# Redesigning a nanobody against a YmaF family protein

Our target was a YmaF family protein from Bacillota.

Target sequence: MEEIIMGKKYCEEKCQNPYYHVHSYAIYTQVDDCHRHIIRGVTSPAPDTPGHKHDFEGTTSCNEGHTHCYHGCTEKPKYMCNGHIHDFCGKTSCDEGHKHRYQGTTDRDRRSFCR

Starting nanobody, numbered sequentially along the chain rather than by an antibody scheme: QVQLVESGGGLVQAGGSLRLSCAASGRTSHLIAMGWFRQAQGKEREFVATITRFSKRTYYTNSVKGRFTISRDDATNTVYLQMNSLKPEDTAIYYCAASKFFHALEYDLPSLYPYWGQGTQVTVSS

Backbone model:
């Protein structure tokens, strides 16, 4: 059975590659210096193996005339009925004399199909 | 503003190697993705490779996997493309591209990259 999902054709059900997936995320940083930023993005891909983690990195929203970089690695998966999520936390780069702490949880995994 | 300057292009025989460099200047501290696109005469610009700033994850178009290697030196804000086992089909203008953003599903789209160099010609003769 073939399906077209997000512009890609799902070709085979017996693919031998591991399940690769990503997670989107969108959170606010904590307030510092009387403002905060949005951290929004998509994690690196990873296979769904026990204890897997994802990398993430990006640039925050521009607020008060500046941005910050962020990067890190998620925690291990927290499984639920039909997928999993990951917690993450960290601190942004120091820009304009301050940093922001952040913590959050990704959205549920977005599966990729074998090619 | 960000300026990107490519170097290292030229003429090489099939099977040979070239190393491209792209130096970024200006407000470079927040560049997350840096990479390469190429455009052969009469064709659309196509993705070649990109590398992320912190995790150094690399992504390649299928036709160059195993032959090209992208790398990045954050101290100098320079990205490199080592091109080995060159084929006449690799002949193109190679453009450096950069973005403050990276997207793990859309990294091969030119629209992700607001900053571009002027390009460097690579010609591979048979």

Every structure and every outcome you will meet here was computed, and none was measured.

## Round 1

We began with two changes to the binder, R to S at position 57 in CDR2 and H to N at position 103 in CDR3. Predicted binding was essentially unchanged, so the parent sequence stayed. R57 had made a salt bridge with the target's D55 and a hydrogen bond to its S44, and serine kept neither. N103 rested against target V42, as histidine had. Binder Y59 gained contact with target P45, perhaps offsetting the loss.

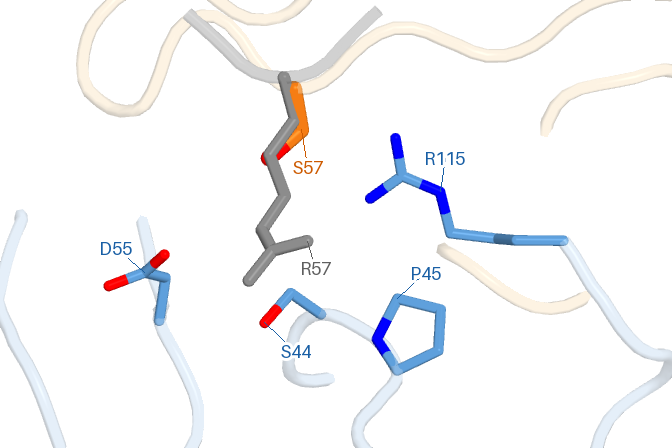
R to S at position 57 near target S44 and D55, with the old side chain gray, the new one orange and target residues blue. In every panel, a dashed line is a polar contact in that particular model; the discussion ignores those that don't recur across predictions.

## Round 2

Next came H to I at position 30 in CDR1 and K to Y at position 100 in CDR3. The pair ranked worse and was dropped. Both original residues had made backbone hydrogen bonds to target T59, and H30 also bonded to target T67 and D95. Isoleucine has no polar side chain to offer those partners, but the complex could not be modelled reliably, so that explanation remains a guess.

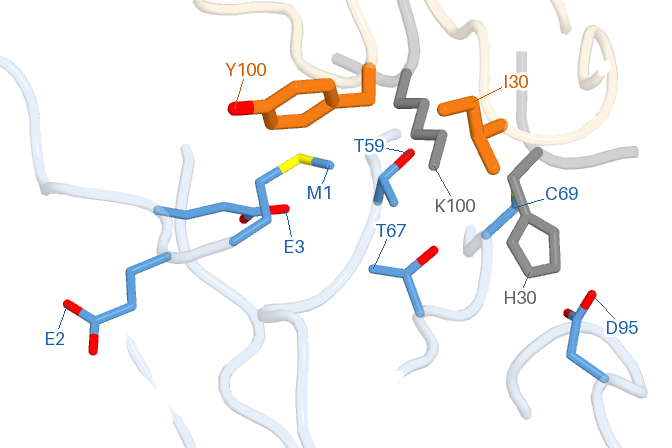
H to I at position 30 and K to Y at position 100, with target T59, T67, C69 and D95.

## Round 3

Valine went in twice: R to V at position 53 in CDR2, and A to V at position 104 in CDR3. The calculation strongly disfavored this, and the parent stood. R53 had made a backbone hydrogen bond to target E57, while A104 lay just off target V22 and the stretch from V42 to P45. A branched side chain may have crowded that spot, though we had no trustworthy structure to check.

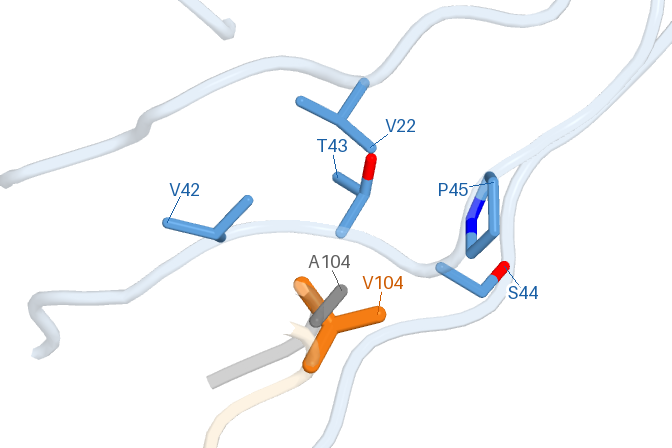
A to V at position 104, beside target V22, V42, T43, S44 and P45.

## Round 4

What about H to Q at position 30, with L to Q at position 105 in CDR3? Together they were expected to reduce affinity, and neither was kept. Q30 still bonded to target T59 and T67, but lost histidine's bond to D95 and its packing against T67 and C69. Q105 stayed against target V22 and added a hydrogen bond to the backbone of R111. I would suspect the losses at position 30.

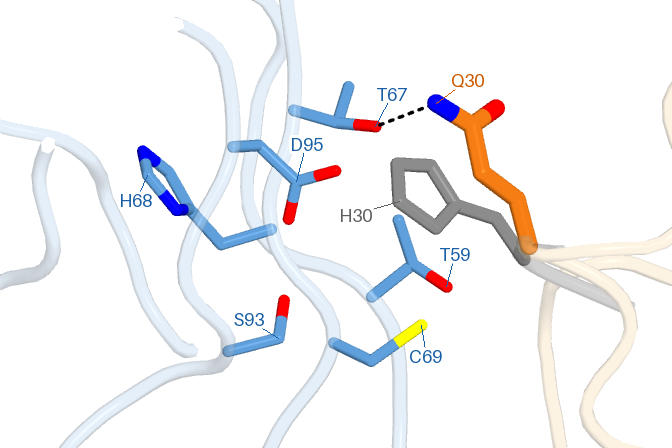
H to Q at position 30, with target T59, T67, C69 and D95.

## Round 5

Both changes here fell in CDR1: H to F at position 30 and I to Q at position 32. The design ranked far worse and was discarded. Phenylalanine offers a ring without histidine's hydrogen-bonding nitrogens, and glutamine put a polar group where I32 had lain against target E57 and G58. Either could have hurt, and the predicted arrangement was too uncertain to tell.

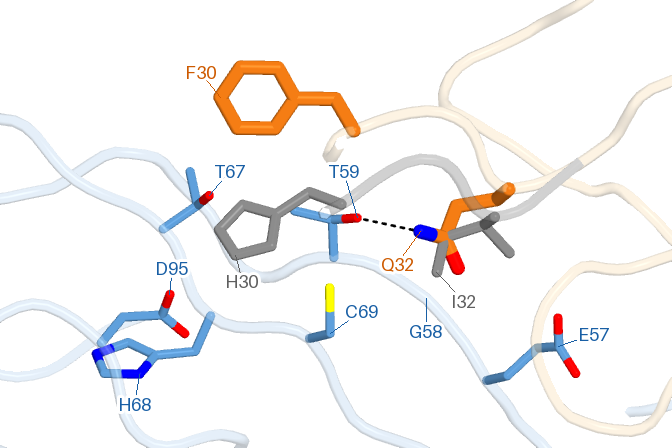
H to F at position 30 and I to Q at position 32, with target E57, G58, T67 and D95.

## Round 6

In CDR3 we had F to Q at position 101, along with H to N at position 103. Predicted binding was improved, and this became the parent sequence. The contacts hardly tell us why. Q101 only grazed target T59, like phenylalanine before it, N103 still leaned on target V42, and binder R57 actually lost its hydrogen bond to target S44. Perhaps polar amides suited this lightly engaged loop.

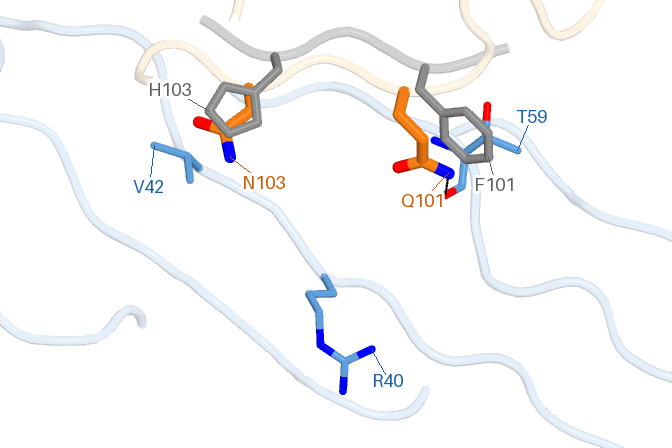
F to Q at position 101 and H to N at position 103, near target V42 and T59.

## Round 7

Then came R to N at position 57 and E to L at position 106 in CDR3. The calculation had no real preference, so the parent remained. The shorter, neutral N57 gave up the salt bridge to target D55 and only brushed S44, and the binder shifted on the target. Position 106 had no consistent partner either way. Once again, that salt bridge looked dispensable.

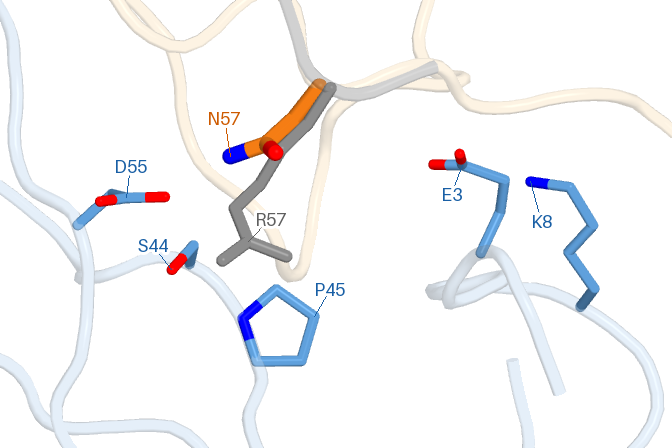
R to N at position 57, with target S44, P45 and D55.

## Round 8

This round paired Y to R at position 59 in CDR2 with Q to H at position 101. It ranked level with the parent, which we kept. R59 skimmed target P45, as tyrosine had, and also C114 and R115, while H101 stayed on the fringe of target T59. Small gains elsewhere, including binder R57's restored bond to target S44, brought no net benefit.

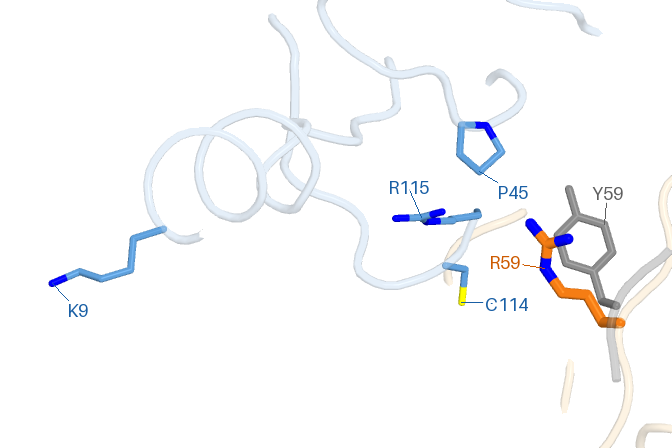
Y to R at position 59, near target P45, C114 and R115.

## Round 9

We returned to CDR3 with Q to D at position 101 and N to S at position 103. Predicted binding was reduced, so Q101 and N103 stayed. D101 had only the same marginal contact with target T59, but serine largely lost asparagine's packing against target V42. Position 103 may need enough length to reach that valine, although the new negative charge could also have been responsible.

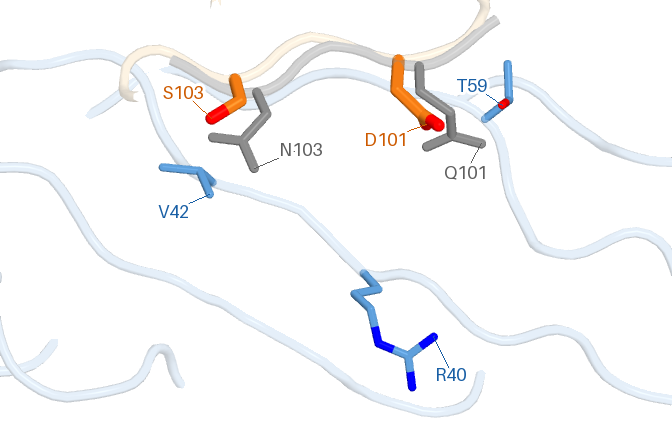
Q to D at position 101 and N to S at position 103, with target R40, V42 and T59.

## Round 10

Now consider F to L at position 54 in CDR2 and L to P at position 105. These were expected to reduce affinity sharply, and both were rejected. F54 had spread its ring across target E57, C69 and H71, and L105 had touched target V22 and V42. Leucine lacks that flat face, and proline restricts a loop's backbone. Both are plausible causes, but no dependable model of the complex emerged.

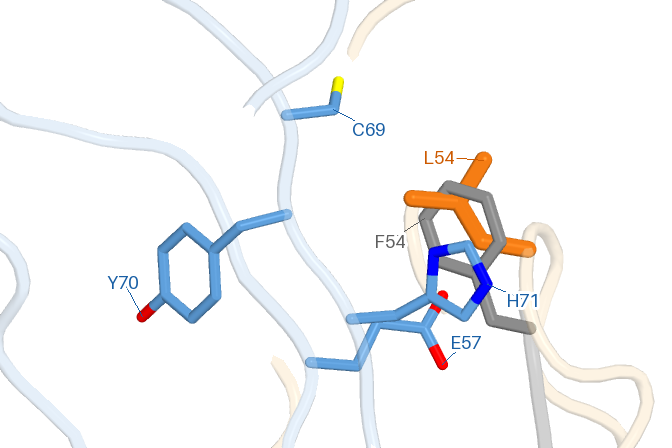
F to L at position 54, against target E57, C69 and H71.

## Round 11

R to N at position 57 appeared again, this time with D to N at position 108 in CDR3. Predicted binding held steady, and so did the parent. Notice that both residues lost their salt bridges, R57 to target D55 and D108 to target R115. Such pairs can contribute little when water competes for the charges, which may have been the case here.

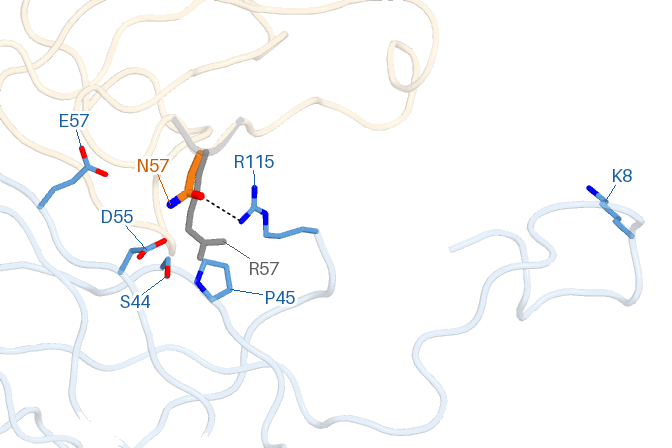
R to N at position 57, near target S44, D55 and E57.

## Round 12

Staying within CDR2, we had T to R at position 52 and Y to M at position 59. The pair was heavily disfavored by the calculation and set aside. R52 replaced threonine's hydrogen bond to target E57 with packing and a salt bridge, while M59 remained at the edge of target P45. The contacts do not explain the drop, though arginine may have been too bulky where binder residues 53 to 55 already surrounded E57.

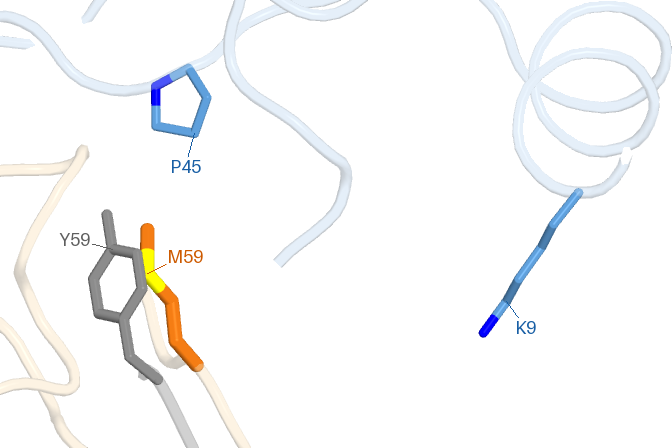
Y to M at position 59, with target K9 and P45.

## Round 13

Further along CDR3 came Y to Q at position 107 and D to E at position 108. The ranking was about the same, and neither change was adopted. Y107 had rested against target R115 and D108 had paired with its charge. Afterward, Q107 merely grazed target C114 and E108 had no steady partner, while binder H30 gained contact with target H68. The target's tail seemed to matter little.

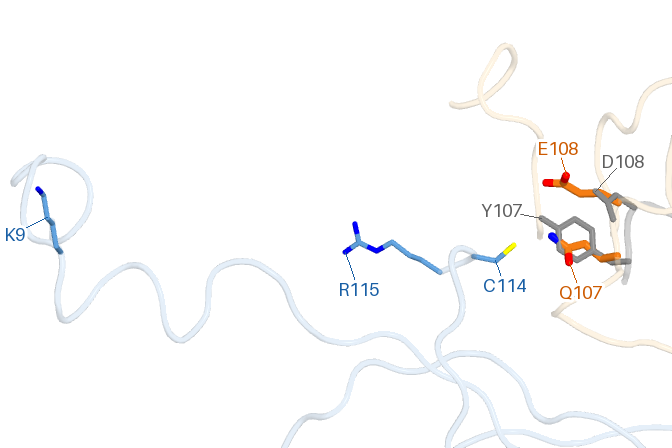
Y to Q at position 107 and D to E at position 108, near target C114 and R115.

## Round 14

Next we saw F to V at position 54 with Y to R at position 107. This ranked worse, leaving the parent in place. V54 kept the backbone bond to target E57 and still touched E57 and H71, but no longer reached C69. Binder H30 also lost its hold on target T67, and R107 made only faint contact with target R115. The missing ring is my suspect, although arginine beside arginine could also have cost something.

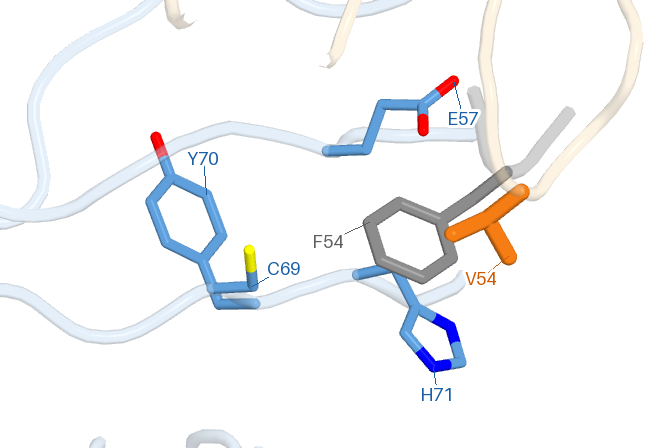
F to V at position 54, with target E57, C69 and H71.

## Round 15

Here the changes were A to G at position 104 and E to L at position 106. They were expected to enhance affinity, and both entered the parent sequence. Where alanine had hovered near target V42 and T43, glycine hydrogen-bonded to them, backbone to backbone. Removing the methyl group probably let the loop settle closer. L106 still had no steady contact, though its contribution was not isolated. In CDR2, R57 and Y59 gained packing against target D55 and P45 respectively, while T52 lost its bond to target E57.

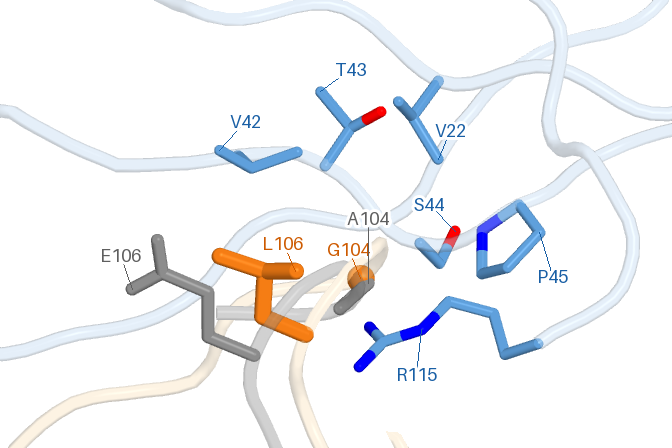
A to G at position 104 and E to L at position 106, with target V22, V42, T43 and P45.

## Round 16

We then had H to R at position 30 and L to F at position 112 in CDR3. The calculation favored them, and both were carried forward. R30 preserved histidine's contacts with target T59, T67, H68 and C69, added a bond to the backbone of T67, and turned the hydrogen bond with D95 into a salt bridge. A long, positive hydrogen-bond donor plausibly suited that site. Binder F102 also gained contact with target S44. Position 112 stayed clear of the target, but an indirect effect was possible.

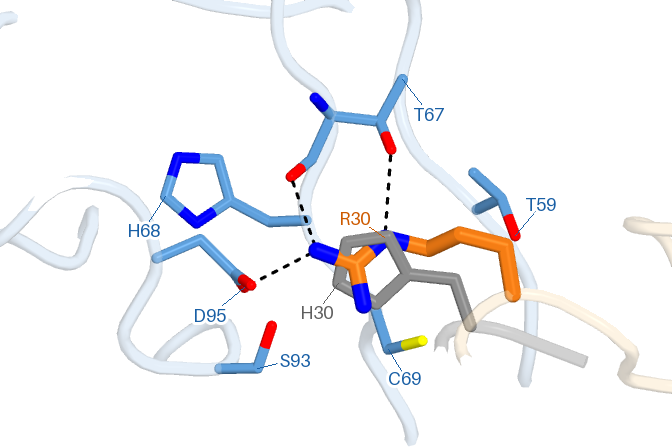
H to R at position 30, among target T59, T67, H68, C69 and D95.

## Round 17

Acidic residues followed, with L to D at position 105 and D to E at position 108. Predicted binding was about unchanged, so we kept the parent. Position 105 traded packing against target V22 and S112 for a salt bridge with R110, and position 108 moved its contact from target R115 to C114, which binder Y107 now touched too. The exchange apparently came out even.

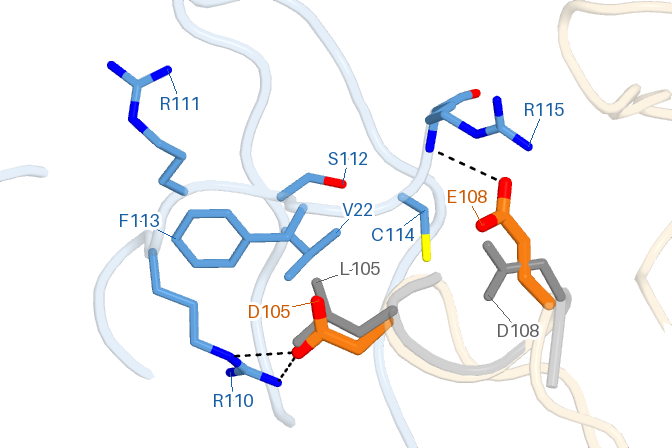
L to D at position 105 and D to E at position 108, with target V22, R110, C114 and R115.

## Round 18

Tyrosine entered two loops, with I to Y at position 32 and F to Y at position 102. Predicted binding was greatly reduced, and the parent was retained. Y32 kept isoleucine's packing and added hydrogen bonds to target T59 and the backbone of G58, while Y102 reached target E57 as well as S44. But the binder shifted, and R30 lost its backbone bonds with target T59 and T67 and its contact with H68. The added bulk may have displaced more valuable contacts than it made.

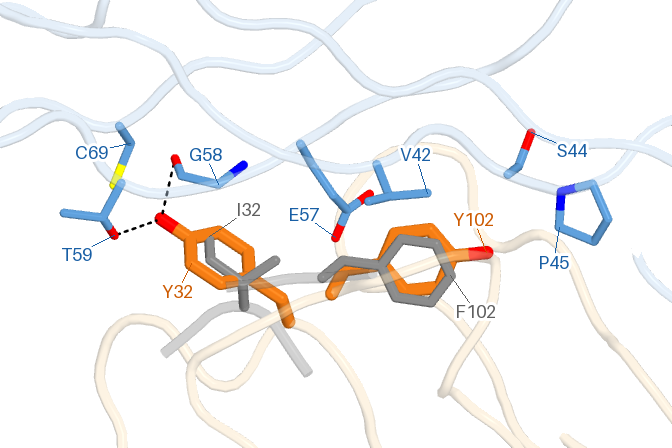
I to Y at position 32 and F to Y at position 102, with target S44, E57, G58 and T59.

## What this target wants from a binder

The best design came from round 16, carrying R30, Q101, N103, G104, L106 and F112. It ranked far better than the start, with a confidently predicted interface.

Final sequence: QVQLVESGGGLVQAGGSLRLSCAASGRTSRLIAMGWFRQAQGKEREFVATITRFSKRTYYTNSVKGRFTISRDDATNTVYLQMNSLKPEDTAIYYCAASKQFNGLLYDLPSFYPYWGQGTQVTVSS

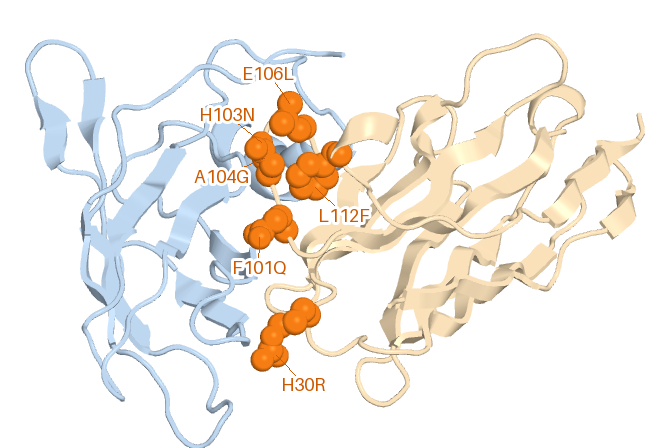
The whole final complex, with the target pale blue, the binder pale orange and side chains that differ from the start as orange spheres.

So what did the predictions favor? They centered on the target's strand from E57 to T59. Binder residues 52 to 55 gathered around E57, with a small threonine at 52 and an aromatic ring at 54 that extended to target C69 and H71. A moderately sized, nonpolar I32 covered target E57 and G58, and binder K100 and Q101 hydrogen-bonded to T59. Next door, position 30 did best as arginine, reaching target T67 and D95. At target V42 and T43, the favored design had asparagine at 103 for packing and glycine at 104 for a close backbone approach.

Binder positions 57, 107 and 108 appeared more forgiving, and salt bridges to target D55, R110 and R115 showed no clear benefit.

The calculations argued against nonpolar residues at 30, smaller side chains at 54, serine at 103, extra bulk at 32, 52 or 104, and proline at 105. Since changes always came in pairs, each of those warnings is an inference. Above all, the predictions favored preserving the close fit along the target's strands, because new bonds that came with a disturbed fit did not pay.